# Antibody design against an Oceanospirillaceae DUF2835 domain-containing protein

Target (residues named without a prefix): MMQRIIVDLNISSDEYLRYYQGDARTVLAYSTDGRKVRFPAGVLQRVVTRDGVRGRFAILFNQQGKFEGIERVG

Starting antibody Fv (heavy chain H: and light chain L:, each numbered sequentially): VH: QVQLQQSGPRLVRPSQTLSLTCAISGDSLSGFLVAYSWIRQSPSRGLEWLGRTIYFKGFYNDYAVSVKSRITVNPDTSRNQFTLQLNSVTPEDTALYYCARSSTDGSPFAFAYWGQGTLVTVSS VL: QSALTQPASVSGSPGQSITISCTGTSSDDERINNATWYQQHPDKAPKVLLYYVSERYSGVSSRFSGSKSGNTASLTISGLQAEDQADYHCSSNWGFGSIVFGGGTKLTVL

Predicted complex (target, then binder):
């Protein structure tokens, strides 16, 4: 069963550039129920806009804890 | 329609600089997160990504490690084109060279548009 | 950077399904999530089919599908047709990094 974790992200376009330039390789976020969630920064490229990465997203992990996907939910 | 038109010499001598130009029509070079790349193909090495320029609040360039010391990719917004300069070429640089562009609704690392290709021979 | 391994050739008959693999090293699990597939006919530039493992580009037939397992991405072509005879390339990248291509697979339709 794939694990689905909901996070709220509020990443500015300038902060996204710091990820792109290699300042940090991992995003640390908190789920809507308070759990710490860590995922690869490169994933943000799937959901970035001119305003950065803002909104509610589902982060998908397999049973081994490996990242599987990201999708906007709200 | 987005089209990529390549130009440049087909024969280059060893130790010289290989220069190729890719002109873009039907779109702007400075599209948000649109990446423009140079890719070459040879029988011995297959497809090989060389480098890119990508626009996000400015142009950022990334290069393959294998050529990083010799390569420059230059965006030119006034002419809506980008160039490849590869210094100090050897016969190992003989290949079919493509410019390519990502799609705005896909991945910046996936190439939806390709130029026609330029076969460049490096020999004396 | 790690090479991506593809079989040199595969073959199939019209109407069959075939699968082409693209395998990274054991440390490439994250990179394989960025797998991209291209079709290339002789004397033509490559044409993108899929990105992010399984996402089809607009206009690409649903006969082309993608999947992954571990460090291997797979391209499946169902309902094989003569026009599918071509070279197939996979590529991948780690995060925002360099792009690496596999060695390519020649598909013969018998």
């Amino acid at each position: 069963m794939m694990q689905r974790i909901i996070v709220d992200l509020n990443i500015s376009s300038d902060e996204y550039l710091r990820y792109y330039q290699g300042d940090a390789r991992t995003v640390l976020a908190y789920s809507t129920d308070g759990r710490k969630v860590r995922f690869p920064a490169g994933v943000l490229q799937r959901v970035v806009t001119r305003d950065g990465v803002r909104g509610r997203f589902a982060i998908l992990f397999n049973q081994q804890g490996k990242f599987e996907g990201i999708e906007r939910v709200g | 329609q987005v089209q990529l038109q390549q130009s440049g010499p087909r024969l280059v001598r060893p130790s010289q600089t290989l220069s190729l130009t890719c002109a873009i029509s039907g779109d702007s070079l400075s599209g948000f997160l649109v990446a423009y790349s140079w890719i070459r193909q040879s029988p011995s090495r297959g497809l090989e990504w060389l480098g890119r320029t990508i626009y996000f609040k400015g142009f950022y360039n990334d290069y393959a490690v294998s050529v990083k010391s010799r390569i420059t990719v230059n965006p030119d917004t006034s002419r809506n084109q980008f160039t490849l300069q590869l210094n100090s070429v050897t016969p190992e640089d003989t290949a079919l060279y493509y410019c390519a562009r990502s799609s705005t609704d896909g991945s910046p690392f996936a190439f939806a548009y390709w130029g026609q290709g330029t076969l460049v021979t490096v020999s004396s | 950077q790690s090479a991506l391994t593809q079989p040199a050739s595969v073959s199939g008959s019209p109407g069959q399904s075939i699968t082409i693999s693209c395998t990274g090293t054991s440390s490439d699990d994250e990179r394989i999530n960025n797998a991209t597939w291209y079709q290339q006919h002789p004397d033509k530039a490559p044409k993108v089919l899929l990105y992010y493992v399984s996402e089809r580009y607009s206009g690409v037939s649903s006969r082309f599908s993608g999947s992954k397992s571990g460090n291997t991405a797979s391209l499946t072509i169902s309902g094989l047709q003569a026009e599918d005879q071509a070279d197939y390339h996979c590529s991948s990248n780690w995060g925002f990094g360099s792009i690496v291509f596999g060695g390519g697979t020649k598909l013969t339709v018998l």

However plausible, all structures and binding effects described here are computed, not measured.

## Design 1

What does H:F109→L do in CDR-H3?

It is favored by the calculation, and this design becomes the current lead. The phenylalanine rests against target Q45, whereas leucine has no lasting contact, and L:N34 gains a hydrogen bond to R46. Removing the ring may let neighboring loops settle better.

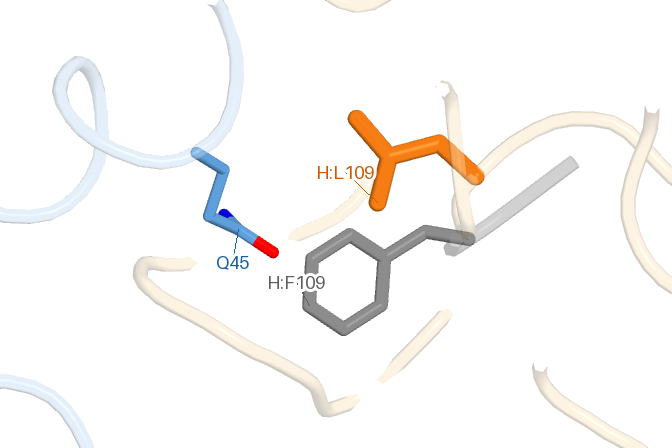
H:F109→L beside Q45, with the old side chain gray, the new one orange and the target blue. Each close-up shows one of several predicted models, with close polar atoms joined by dashes; only those that persist from model to model count as bonds in the text.

## Design 2

How does H:L33→K/H:I54→T/H:Y60→F/L:F96→L fare?

The set is predicted to be severely damaging. In the current lead, H:L33 touches V48, H:I54 grazes Y20, H:Y60 meets L17 and Y20, and L:F96 nestles among Y16, Y19, Y20, A41, G42 and Q45. The new antibody cannot be placed reliably. Lost hydrophobic packing is a possible cause, but no replacement can be singled out.

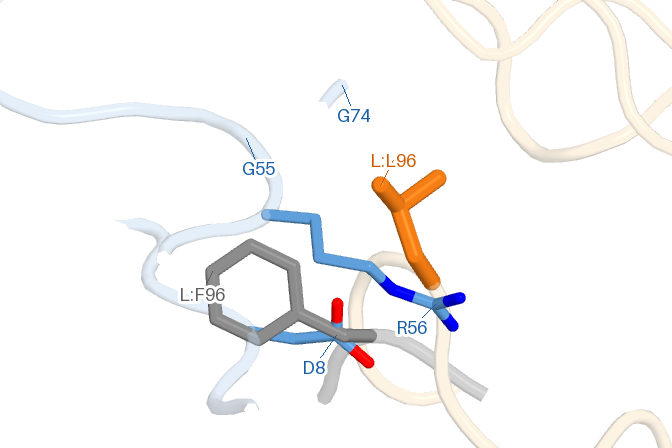
L:F96→L with target D8, G55, R56 and G74, the old binder overlaid on the new pose.

## Design 3

What follows from H:L33→N/H:L109→N/L:F96→M/L:G97→R?

The combination is predicted to be advantageous and is carried forward. H:N33 trades packing on V48 for a hydrogen bond to the Q45 backbone, and H:N109 also bonds to Q45. L:M96 keeps the ring's contacts and adds a hydrogen bond from its backbone to Q45, while L:R97 reaches Y20, which glycine does not.

Elsewhere, R46 gains a salt bridge with L:E55 but loses its bond to L:N33. Satisfying the polar groups of Q45 may explain the gain, though the replacements share the credit.

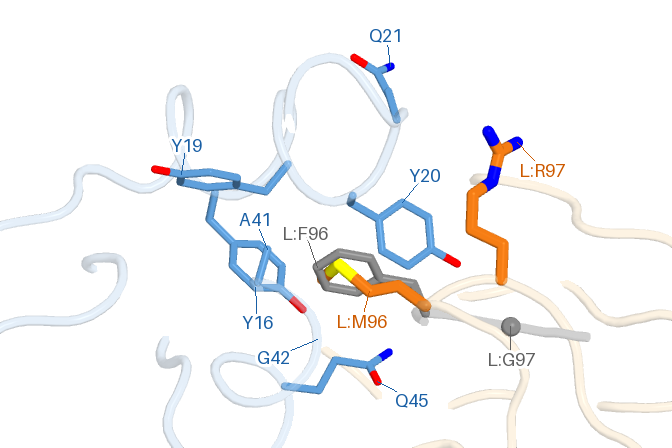
L:F96→M/L:G97→R among target Y16, Y19, Y20, Q21 and Q45.

## Design 4

Does L:I32→R in CDR-L1 matter?

The calculation finds little difference, so the current lead stands. Isoleucine has no stable contact, while arginine forms a salt bridge with E68 and a hydrogen bond to the F67 backbone. The contacts do not explain why this brings no gain.

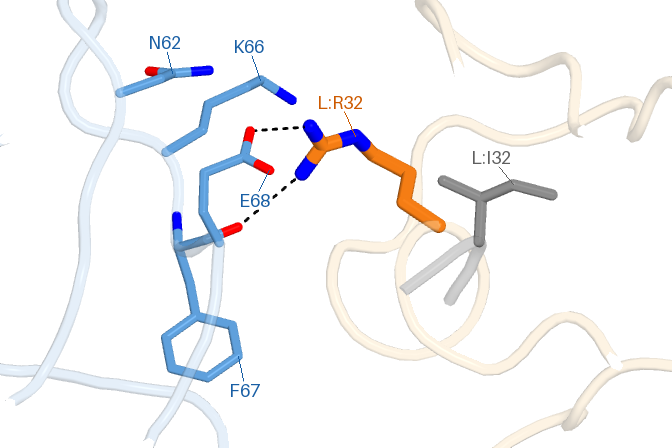
L:I32→R near target N62, K66, F67 and E68.

## Design 5

How does H:F32→L/H:R52→K/H:K57→R/H:P108→R compare?

It is strongly disfavored by the calculation. H:L32 keeps T49 and R50 but loses V48, H:K52 lacks arginine's hydrogen bond to Y20, and H:R108 only brushes Q45, where proline packs. H:R57 preserves the D14 salt bridge and bonds to S13. The losses probably add up; lysine conserves arginine's charge without its reach or bonding geometry.

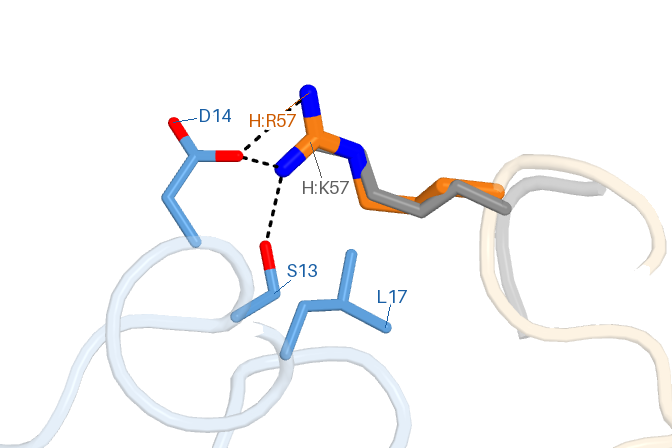
H:K57→R beside target S13, D14 and L17.

## Design 6

What is the effect of H:I54→L/H:N109→D/L:D29→N?

The prediction is that it is damaging. H:D109 loses the hydrogen bond to Q45, neutral L:N29 gives up the salt bridge with K66, and H:L54 loses a faint contact with Y20. The bond from L:N33 to F67 also disappears. The missing polar interactions seem the likeliest cause.

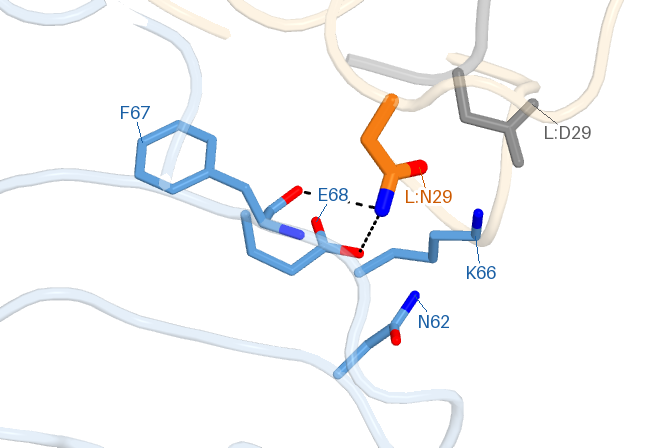
L:D29→N near target N62, K66, F67 and E68.

## Design 7

What happens with H:S107→G?

It is predicted to be tolerated, without benefit, and is not kept. Neither residue at this CDR-H3 position holds a target contact, suggesting that the serine hydroxyl is dispensable.

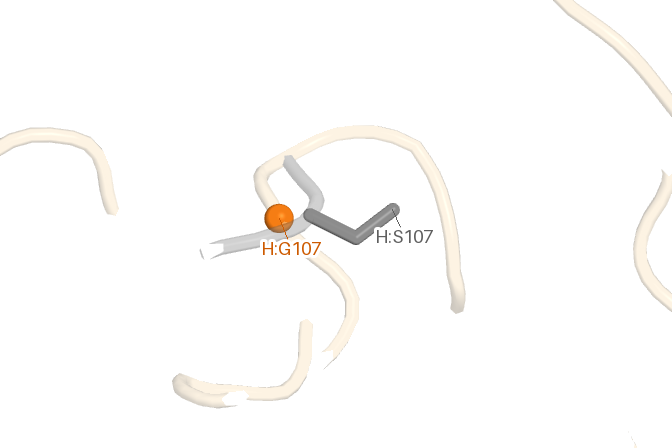
H:S107→G, with no target residue near enough to draw.

## Design 8

Where does H:S30→D/H:G31→E/L:M96→F/L:R97→N stand?

The calculation puts it about level with the current lead, which stays. H:S30 barely reaches R50, and neither new acid engages the target. L:F96 covers the same patch as methionine, with L:G95 now supplying a backbone hydrogen bond to Q45, while L:N97 only skims Y20. Both methionine and phenylalanine appear to fit the patch.

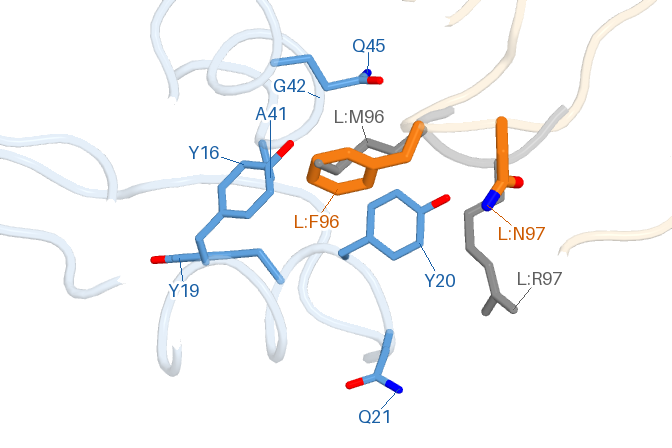
L:M96→F/L:R97→N among target Y16, Y19, Y20, Q21 and Q45.

## Design 9

What comes of H:Y36→S/H:F56→L/H:D105→E?

The calculation favors it, making it the current lead. In CDR-H2, H:L56 lies against Y16, L17 and Y20 just as phenylalanine does, so this hydrophobic surface apparently needs no ring. The other two positions have no lasting target contact before or after.

H:K57 gains packing on S13, and R46 recovers its bond to the L:N33 backbone while losing the L:E55 salt bridge. These shifts do not reveal which replacement helps.

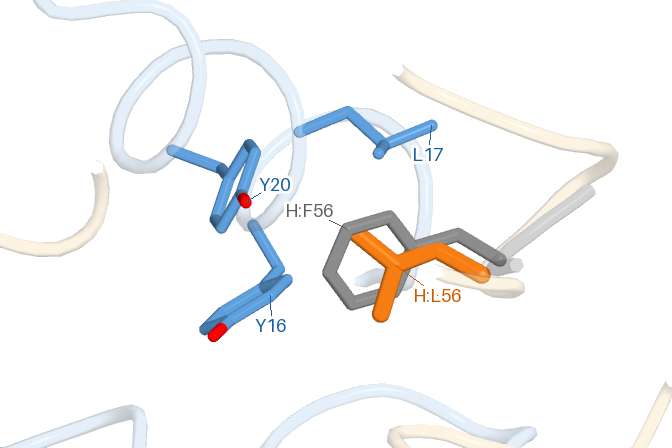
H:F56→L beside target Y16, L17 and Y20.

## Design 10

How does L:E30→Y in CDR-L1 perform?

Its predicted effect is neutral, and glutamate stays. Tyrosine gives up the contact with P40, while H:N33 picks up a hydrogen bond to the Q45 backbone. Perhaps these cancel, or P40 contributes little.

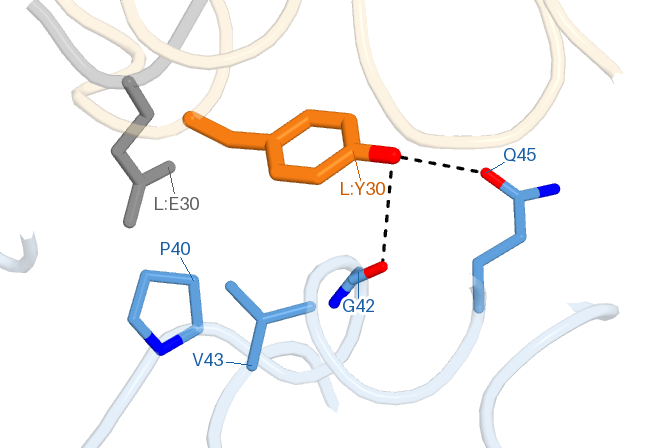
L:E30→Y near target P40, G42, V43 and Q45.

## Design 11

What does H:S30→A/H:F32→H/L:Y52→M/L:M96→V bring?

Severe damage is predicted, and no dependable pose emerges. H:S30 is peripheral, but in the current lead H:F32 covers V48, T49 and R50, L:Y52 lies against R46, and L:M96 fills the patch between Y20 and Q45. Short, branched valine may not span that patch, though the other replacements could equally be responsible.

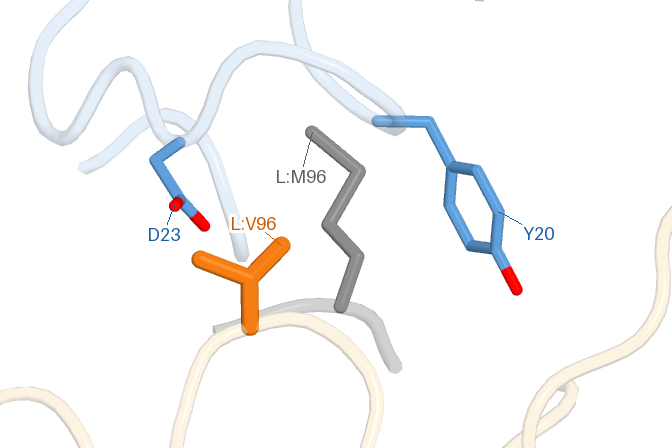
L:M96→V with target Y20 and D23, the old binder overlaid on the new pose.

## Design 12

Does H:K57→Q in CDR-H2 make a difference?

Glutamine is predicted to be tolerated, leaving the current lead in place. It exchanges lysine's D14 salt bridge for hydrogen bonds to S13 and D14 and still touches L17. A long polar side chain seems sufficient here, even uncharged.

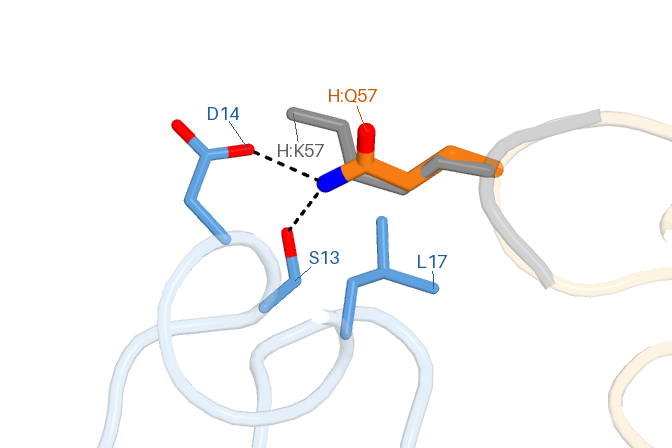
H:K57→Q beside target S13, D14 and L17.

## Design 13

How does H:G31→K/H:I54→L/L:I32→R/L:S54→T turn out?

It is neither favored nor disfavored by the calculation and is set aside. L:R32 again engages F67 and E68, and H:L54 packs more closely on Y20, while H:D62 loses its packing there. H:K31 and L:T54, like their predecessors, make no lasting contact. Extra bonds around E68 again seem to add little.

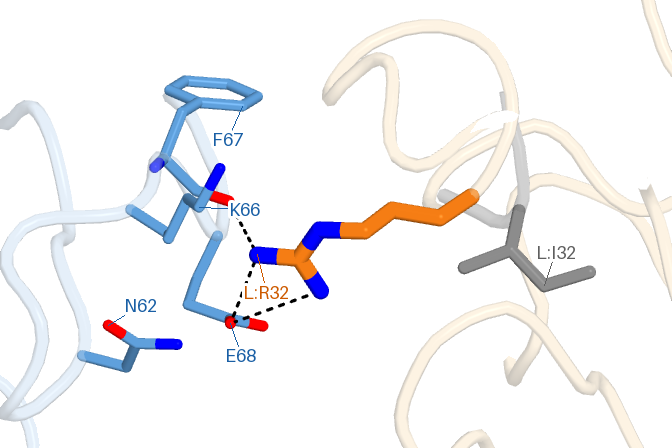
L:I32→R with target N62, K66, F67 and E68.

## Design 14

What results from H:F32→I/H:I54→L/L:E30→R/L:Y52→F?

The calculation strongly disfavors it and yields no trustworthy pose. The set removes the ring lying on V48, T49 and R50, reverses a charge beside P40, and strips the hydroxyl from the ring against R46. Because H:I54→L is tolerated within design 13, suspicion falls more on those three changes.

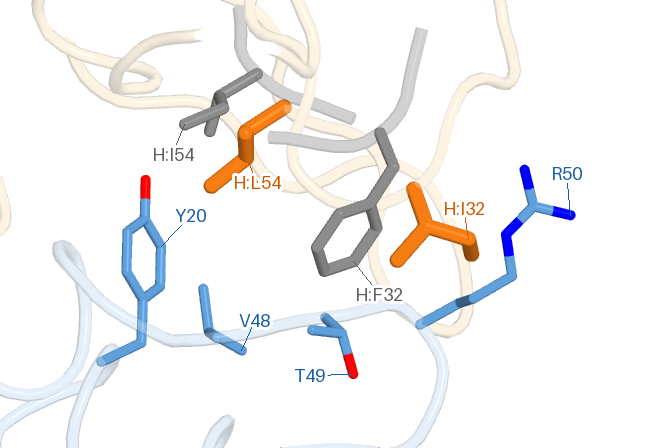
H:F32→I/H:I54→L with target Y20, V48, T49 and R50.

## Design 15

What about H:Y55→R in CDR-H2?

Essentially no change is predicted, so tyrosine remains. It scarcely meets R50, and arginine brings a like charge close to that residue. The contacts leave the absence of a penalty unexplained.

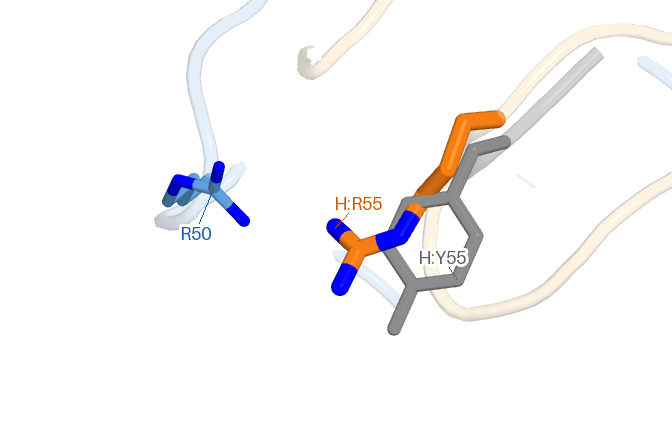
H:Y55→R beside target R50.

## Design 16

How does H:F32→L/H:L56→V/H:Y60→F/L:R97→W do?

This set is predicted to be highly damaging, with the antibody's placement left uncertain. Every replaced residue contacts the target in the current lead: H:F32 on the V48–R50 loop, H:L56 and H:Y60 around L17, and L:R97 on Y20 and Q21, with a hydrogen bond to the Q21 backbone. Disturbing them together may remove too much support.

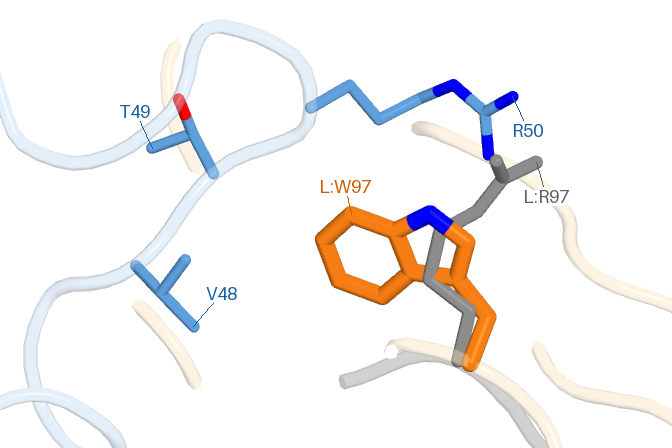
L:R97→W with target V48, T49 and R50, the old binder overlaid on the new pose.

## What the predictions favor

Design 9 is the overall best, accumulating the replacements of designs 1, 3 and 9. It is strongly favored over the start by the calculation, and its interface is modelled with confidence.

Final sequence: VH: QVQLQQSGPRLVRPSQTLSLTCAISGDSLSGFNVASSWIRQSPSRGLEWLGRTIYLKGFYNDYAVSVKSRITVNPDTSRNQFTLQLNSVTPEDTALYYCARSSTEGSPNAFAYWGQGTLVTVSS VL: QSALTQPASVSGSPGQSITISCTGTSSDDERINNATWYQQHPDKAPKVLLYYVSERYSGVSSRFSGSKSGNTASLTISGLQAEDQADYHCSSNWGMRSIVFGGGTKLTVL

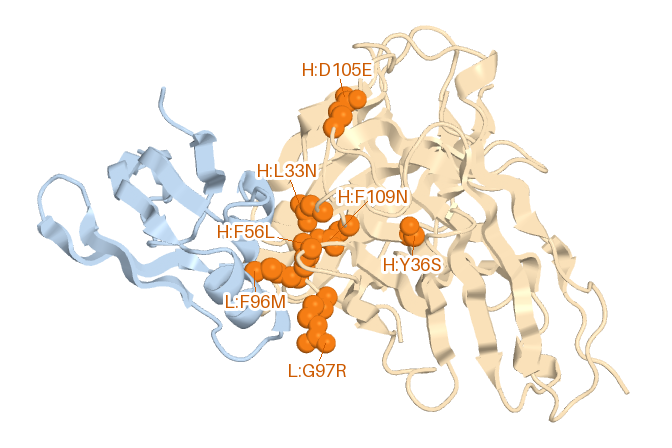
The final complex, with the target pale blue, the binder pale orange and side chains that differ from the start as orange spheres.

The predictions favor hydrophobic cover for the target helix bearing Y16, L17, Y19 and Y20: methionine or phenylalanine at L:96, leucine or phenylalanine at H:56, and H:Y60 alongside. Polar partners surround this patch. H:R52 and H:D62 bond to Y20, L:R97 to the Q21 backbone, and lysine or glutamine at H:57 to D14.

Beside Q45, leucine is preferred to phenylalanine at H:109, and the best design places a hydrogen-bonding asparagine there, next to H:P108. It also retains H:F32 on the V48–R50 loop, L:Y52 on R46, L:N33 bonded to R46 and F67, and L:K68 paired with E68.

The cautions come from combined replacements, so individual blame is uncertain. Every design that replaces H:F32, H:R52, H:Y60, H:P108 or L:Y52, or puts leucine or valine at L:96, is strongly disfavored. Losing the polar contacts to Q45 and K66 together also looks unfavorable, while another salt bridge to E68 offers no predicted advantage.